Biochemist: Which surface of the target, holo-[acyl-carrier-protein] synthase from Cyanophyceae, does this 80-residue minibinder cover?

The target sequence is: MNIIGHGIDIVDVRCIQELVEQTGECFERQCLTAAELNASGFRTHRFEYLASRLAAKKAVQKALGGDCQQPISWHEIEIQKLPTGEPFVVLYATTLEIAAKLGITKWLLSISHTPSYATASAIALQALAKPIALLFSNSGAPY

The starting binder is: MKYTLEVRYIFENEEKTQRIFVDVDIFGADPDDPDSVDYEEVARLETNSLITVLKKLGSDIDLSKFKLLGYKLIGVEVEN

In silico complex, binder last:
């Protein structure tokens, strides 16, 4: 596996709470996909959940280039959880195309948080191509 | 294996370090082979160590004055 990119970010949960109090659901809908809005974590620990998802999305964006020259919609970066509780990332649209162009085939994601802070680390990896046996030898013989 | 992790950061315009003891298996069988690195454990180490530093600084710090500089693994101890 080759490392293609890496990002770490921190989000202040209190700043998220203030933004939601000022803008209501508008900020949450700008940051979260429909799947993320329907997750139980959003309903039970709203501000920590939002902060952790934003930290993860920001870490992924940094791993893709840090100072991205193109706007990225937060909806193009979706943070999901496996049944085991491990987070993973799904990319859509332009962000998926950027990752594919960079040769990224796998993401490793970690999220840690307190009531005050959310942190995330994203590592973008390229799987080593398995050697494909040539269908034809260098002698040019088929089969 | 137990490692000492040194986290370097800037807080309030002063460079600081924090040493954290970690019990991880980031290499499996061969710490000298970079291809044996368990990057999932590295990602967890990064987020957990960063949270540990932030907890030590306080629950109400001004994050605009905080900048992570990096991590360094120092010291390895194998339990016999």
């Amino acid at each position: 596996m080759n490392i293609i990119g890496h990002g770490i970010d921190i989000v202040d949960v209190r700043c998220i709470q203030e933004l939601v109090e000022q803008t209501g659901e508008c900020f949450e809908r700008q940051c979260l996909t429909a799947a993320e809005l329907n997750a139980s974590g959003f309903r039970t620990h709203r501000f920590e959940y939002l902060a952790s998802r934003l930290a993860a999305k920001k870490a992924v964006q940094k791993a893709l280039g840090g100072d991205c020259q193109q706007p990225i919609s937060w909806h193009e970066i979706e943070i999901q959880k496996l049944p085991t509780g491990e987070p993973f990332v799904v990319l859509y649209a332009t962000t998926l195309e950027i990752a594919a162009k960079l040769g990224i085939t796998k993401w490793l994601l970690s999220i840690s948080h307190t009531p005050s802070y959310a942190t995330a680390s994203a590592i973008a990896l390229q799987a080593l191509a398995k050697p494909i046996a040539l269908l034809f030898s260098n002698s040019g013989a088929p089969y | 294996m137990k490692y000492t992790l040194e986290v370097r950061y800037i807080f309030e315009n002063e460079e600081k370090t924090q040493r954290i003891f970690v019990d991880v298996d980031i290499f499996g069988a061969d710490p000298d082979d970079p291809d044996s690195v368990d990057y999932e454990e590295v990602a967890r180490l990064e987020t957990n160590s960063l949270i540990t530093v932030l907890k030590k600084l306080g629950s109400d710090i001004d994050l605009s004055k905080f900048k992570l500089l990096g991590y360094k693994l120092i010291g390895v101890e194998v339990e016999n």

Structural biologist: Mostly a face of beta strands, spanning target Ile3 to Asp12 and Leu108 to Ile123. The binder lays its first helix across them, helped by the following loop and its third strand. Every structure and change in binding here is computed, and none is measured.

Biochemist: The first round swaps binder Ala43 to Leu. What happens?

Structural biologist: The design is predicted to bind more tightly. In the helix, alanine only grazes target Ser110, Ser121 and Ile123. Leucine rests against target Leu108, Leu109, Ser121, Ala122 and Ile123, plausibly burying more nonpolar surface. This becomes the current lead.

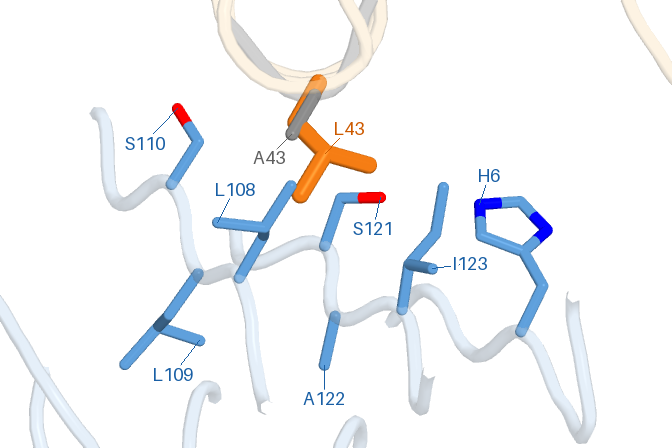
Binder Ala43 to Leu, with the old side chain gray, the new one orange, and target residues including Leu108, Ser121 and Ile123 blue. In every panel, a dashed line is a polar contact in that particular model; some don't hold up in repeat predictions, and the text doesn't count them.

Biochemist: What about Arg44 to Lys together with Tyr71 to Phe?

Structural biologist: The pair is computed to be favorable, and both join the current lead. Helix position 44 stays peripheral, brushing target Ser110 and now Glu86 too. At binder strand position 71, either ring leans on target Ile8. These similar contacts don't explain the gain, and neither swap can take sole credit.

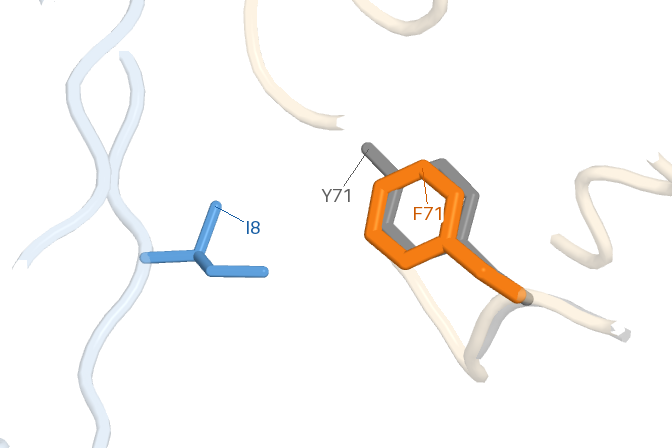
Binder Tyr71 to Phe beside target Ile8.

Biochemist: And Leu43 to Phe with Phe66 to Leu?

Structural biologist: That variant is expected to be a far weaker binder. In the current lead, Leu43 fits against the target patch around Ile123, and Phe66, on the third strand, covers target Ile10. The variant cannot be placed reliably, so crowding at 43 and lost coverage at 66 are only guesses.

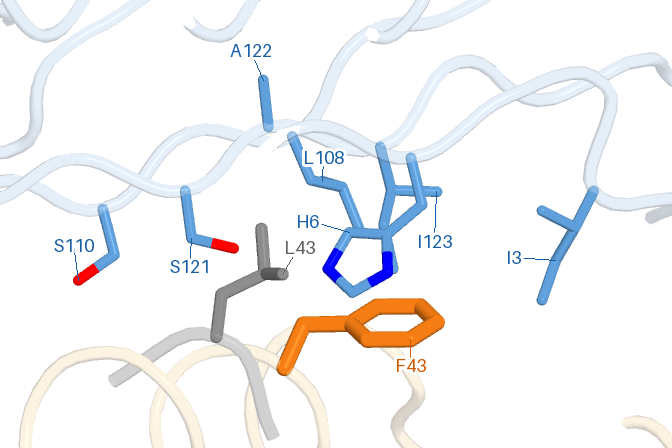
Binder Leu43 to Phe, overlaid on the earlier pose, near target Leu108, Ser121 and Ile123.

Biochemist: How does Leu63 to Asn fare in the loop?

Structural biologist: It is predicted to be severely damaging. Leucine lies against target Ile10, Asp12 and Tyr117. Asparagine meets target Arg14 and hydrogen-bonds to Tyr117, but leaves Ile10, while binder Gly58, Ser59 and Ile61 each lose a backbone hydrogen bond to the target. The nonpolar side chain probably anchors the loop.

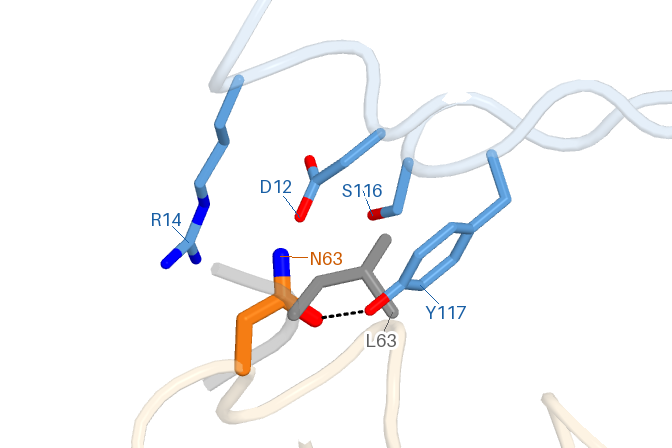
Binder Leu63 to Asn, with the old binder overlaid on the new pose, near target Asp12, Arg14 and Tyr117.

Biochemist: What comes of Leu43 to Ala plus Lys55 to Pro?

Structural biologist: This design is predicted to bind much more weakly. Alanine gives up leucine's close packing, proline loses lysine's contact with target Thr114, and two backbone hydrogen bonds from the binder loop disappear. A new salt bridge from binder Asp60 to target Arg14 doesn't compensate. Proline may distort the helix, though this round can't separate the swaps.

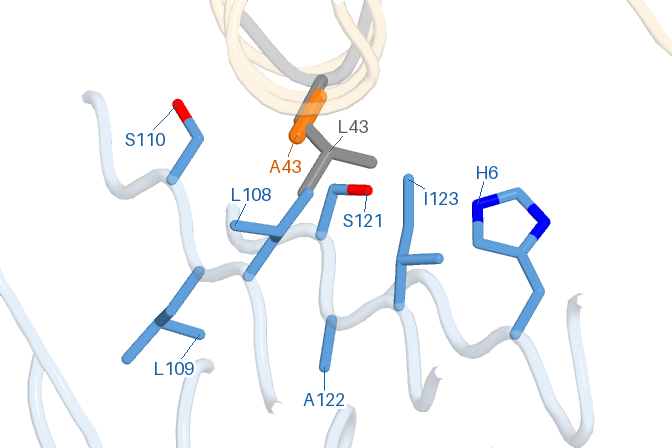
Binder Leu43 to Ala facing target Leu108, Ser121 and Ile123.

Biochemist: Next is Thr47 to Ser with Phe71 to Val.

Structural biologist: Together they are computed to be strongly unfavorable. Mid-helix, serine keeps threonine's hydrogen bonds to target Ser110 and Thr119 and adds one to Ser112, but loses its snug fit against Thr119, Ala120 and Ser121. Valine hardly reaches target Ile8, which the ring covers. Lost packing at either site could be responsible.

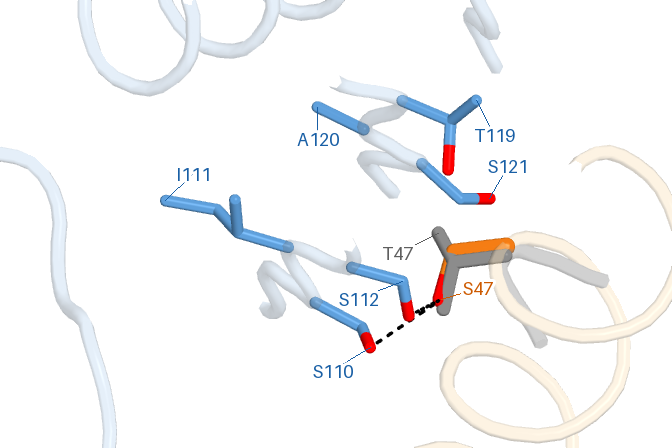
Binder Thr47 to Ser among target Ser110, Ser112, Thr119 and Ser121.

Biochemist: What does Leu50 to Trp do?

Structural biologist: The result is expected to be a much weaker binder. Leucine reaches from the helix to target Ile10 and Thr119. No trustworthy arrangement emerges with tryptophan, which may be too bulky for that space.

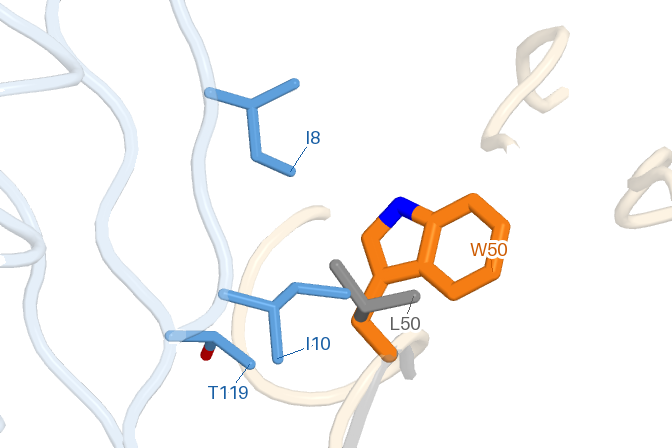
Binder Leu50 to Trp near target Ile8, Ile10 and Thr119.

Biochemist: And Ile51 to Thr alongside Gly58 to Met?

Structural biologist: They are predicted to be very damaging. Binder Ile51, in the helix, nestles against target Ser112, His113, Thr114, Tyr117 and Thr119, while the backbone of binder Gly58 bonds to target Tyr117. The variant's placement is uncertain. Threonine offers less nonpolar surface and methionine restricts the loop's backbone, so either might be at fault.

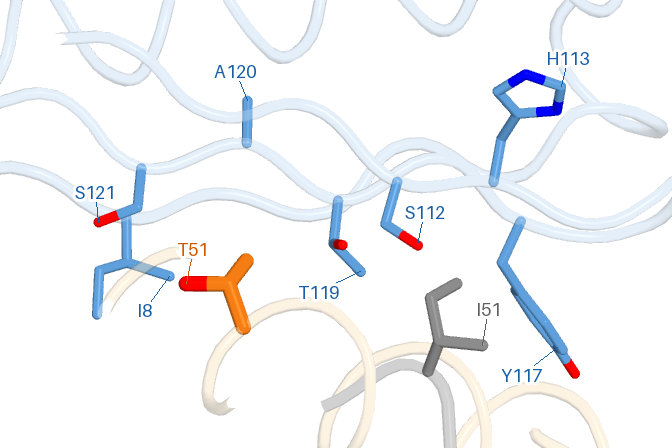
Binder Ile51 to Thr, overlaid on the earlier pose, near target Ser112, His113, Tyr117 and Thr119.

Biochemist: How about Glu40 to Ala, early in the helix?

Structural biologist: It is computed to be unfavorable. Glutamate lies along target Leu108, which alanine only skims. Binder Lys44 gains a salt bridge to target Glu86, but binder Thr47 loses packing against target Thr119. Although the glutamate starts out near the like charge of target Glu86, its packing seems to matter more.

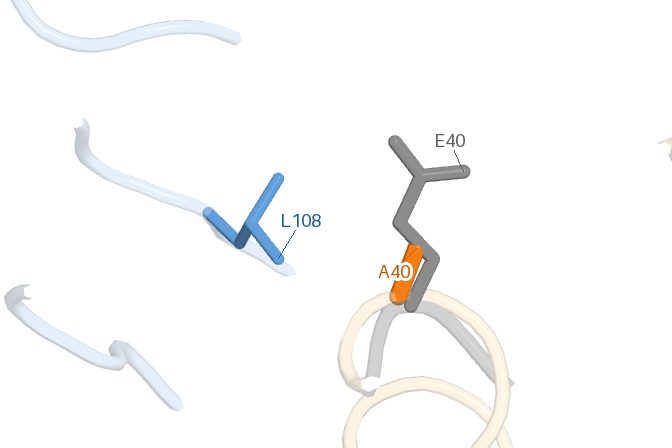
Binder Glu40 to Ala beside target Leu108.

Biochemist: What follows from Ser59 to His?

Structural biologist: The variant is predicted to bind far more weakly. This loop serine makes a backbone hydrogen bond to target Ser116. Histidine yields no dependable model of the complex; perhaps the turn cannot accommodate a ring.

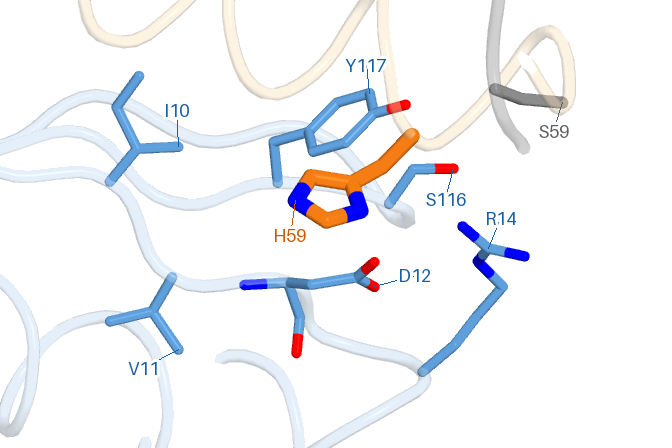
Binder Ser59 to His, overlaid on the earlier pose, near target Arg14, Ser116 and Tyr117.

Biochemist: And from Glu46 to Met?

Structural biologist: That swap is computed to be highly unfavorable. From the helix, glutamate hydrogen-bonds to target His6 and Ser121. The new contacts are too uncertain to describe, but methionine is a poor hydrogen-bond partner and presumably cannot replace those links.

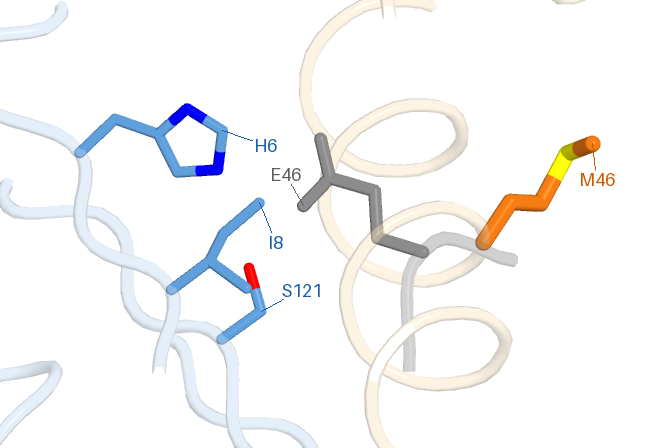
Binder Glu46 to Met, overlaid on the earlier pose, near target His6, Ile8 and Ser121.

Biochemist: What happens with Phe71 to Asp?

Structural biologist: This is expected to be a far weaker binder. The ring's contact with target Ile8 goes, aspartate finds no lasting partner, and the binder sits differently. A small charged group probably suits this nonpolar spot poorly. The current lead is still the design from round two.

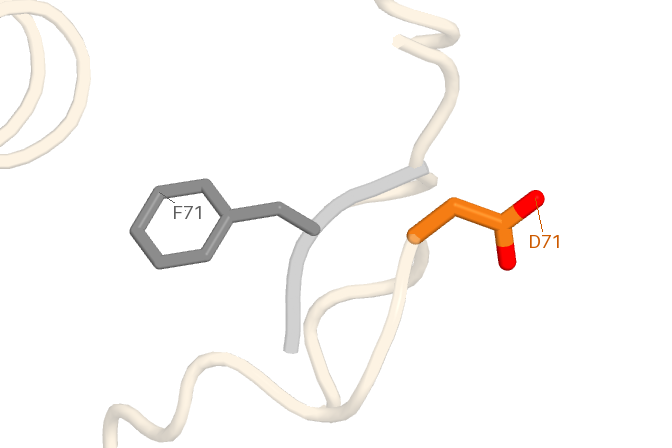
Binder Phe71 to Asp, with the old binder overlaid on the new pose and no target residue near enough to draw.

Biochemist: How does Lys55 to Glu turn out?

Structural biologist: It is predicted to be advantageous, and enters the current lead. Near the helix's end, lysine simply rests on target Thr114. Glutamate keeps that contact, adds a hydrogen bond to it and reaches target Tyr117, while binder Asp60 gains a backbone hydrogen bond to target Arg14. These additions may secure the junction of helix and loop.

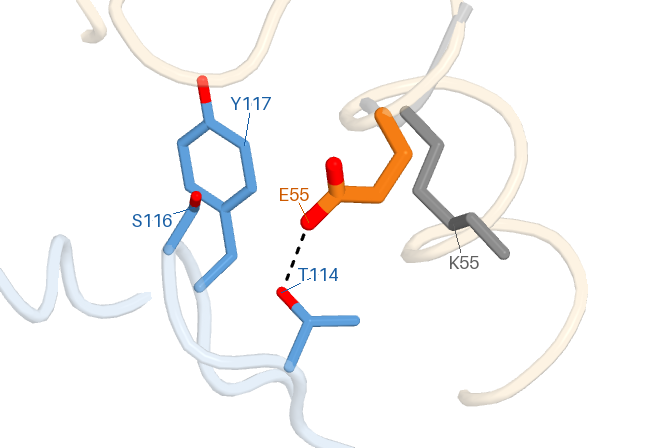
Binder Lys55 to Glu near target Thr114, Ser116 and Tyr117.

Biochemist: And Glu55 to Phe?

Structural biologist: With that swap, the design is predicted to bind more weakly. Phenylalanine holds on to neither target Thr114 nor Tyr117, and its side chain cannot supply the hydrogen bond. A new contact between binder Tyr39 and target Leu125 apparently falls short of compensating, so glutamate stays.

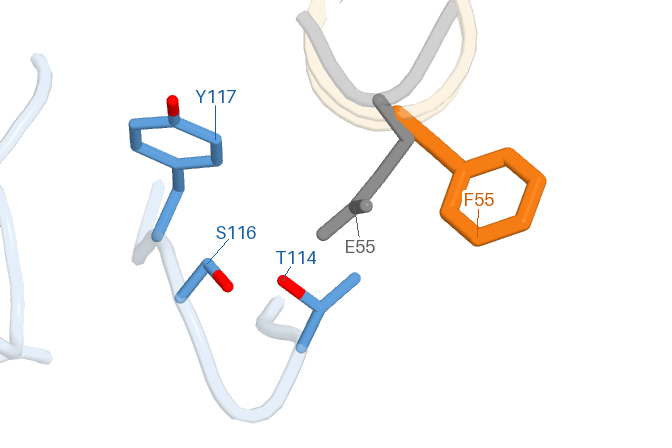
Binder Glu55 to Phe near target Thr114, Ser116 and Tyr117.

Biochemist: What about Leu43 to Ala on its own?

Structural biologist: It is predicted to be tolerated, with essentially no change. Leucine's broad packing shrinks to light contact with target Ser110, Ser121 and Ile123, while binder Glu46 settles against target Ile8. The contacts don't clearly explain the contrast with round one; leucine's value may depend on the surrounding sequence. This also makes proline the likelier culprit in round five. The current lead keeps leucine.

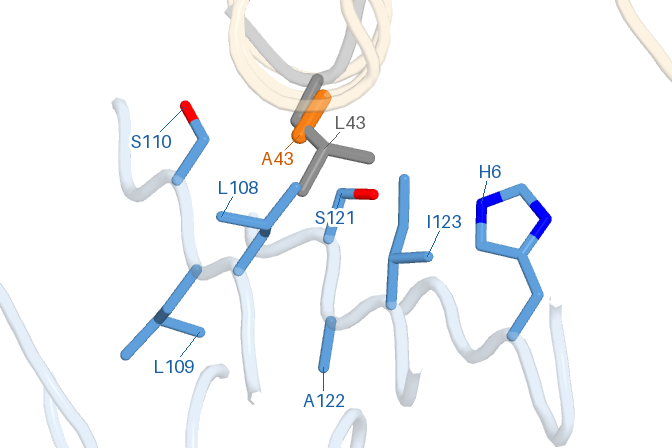
Binder Leu43 to Ala near target Leu108, Ser110, Ser121 and Ile123.

Biochemist: And Glu55 to His?

Structural biologist: That is computed to be about neutral, so glutamate is retained. Histidine likewise hydrogen-bonds to target Thr114 and lies against it and Tyr117, suggesting that these interactions matter more than negative charge.

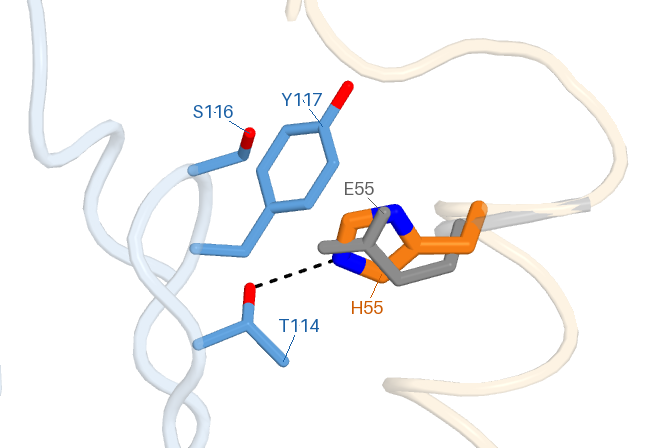
Binder Glu55 to His near target Thr114, Ser116 and Tyr117.

Biochemist: Which design comes out best overall?

Structural biologist: The one from round thirteen, carrying Ala43 to Leu, Arg44 to Lys, Lys55 to Glu and Tyr71 to Phe. It is predicted to bind far more tightly than the start, and its interface is modelled with confidence.

Its sequence is: MKYTLEVRYIFENEEKTQRIFVDVDIFGADPDDPDSVDYEEVLKLETNSLITVLEKLGSDIDLSKFKLLGFKLIGVEVEN

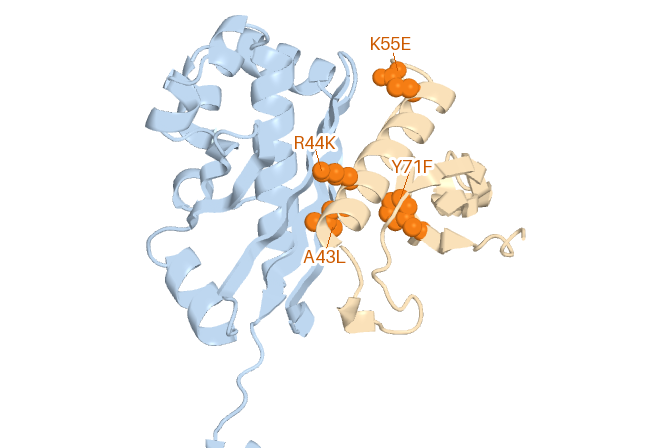
The whole final complex, with the target pale blue, the binder pale orange and the side chains that differ from the start as orange spheres.

Biochemist: So what does this target want from a binder?

Structural biologist: The predictions favor well-fitted nonpolar side chains over target Ile8, Ile10 and Tyr117, supplied by binder Leu50, Ile51, Leu54, Leu63, Phe66, Leu68 and Phe71, though not all are tested individually. They also favor polar partners along the helix: Glu46 for target His6 and Ser121, Thr47 for target Ser110, and glutamate or histidine at 55 for target Thr114. Binder Glu40 is preferred to alanine, while Leu43 helps in one setting and is dispensable in another.

They disfavor extra bulk at binder positions 50 and 59, small polar replacements at 63 and 71, and side chains that give up the hydrogen bonds at 46 or 55. They also point to preserving the binder loop, whose backbone bonds to target Arg14, Ser116 and Tyr117.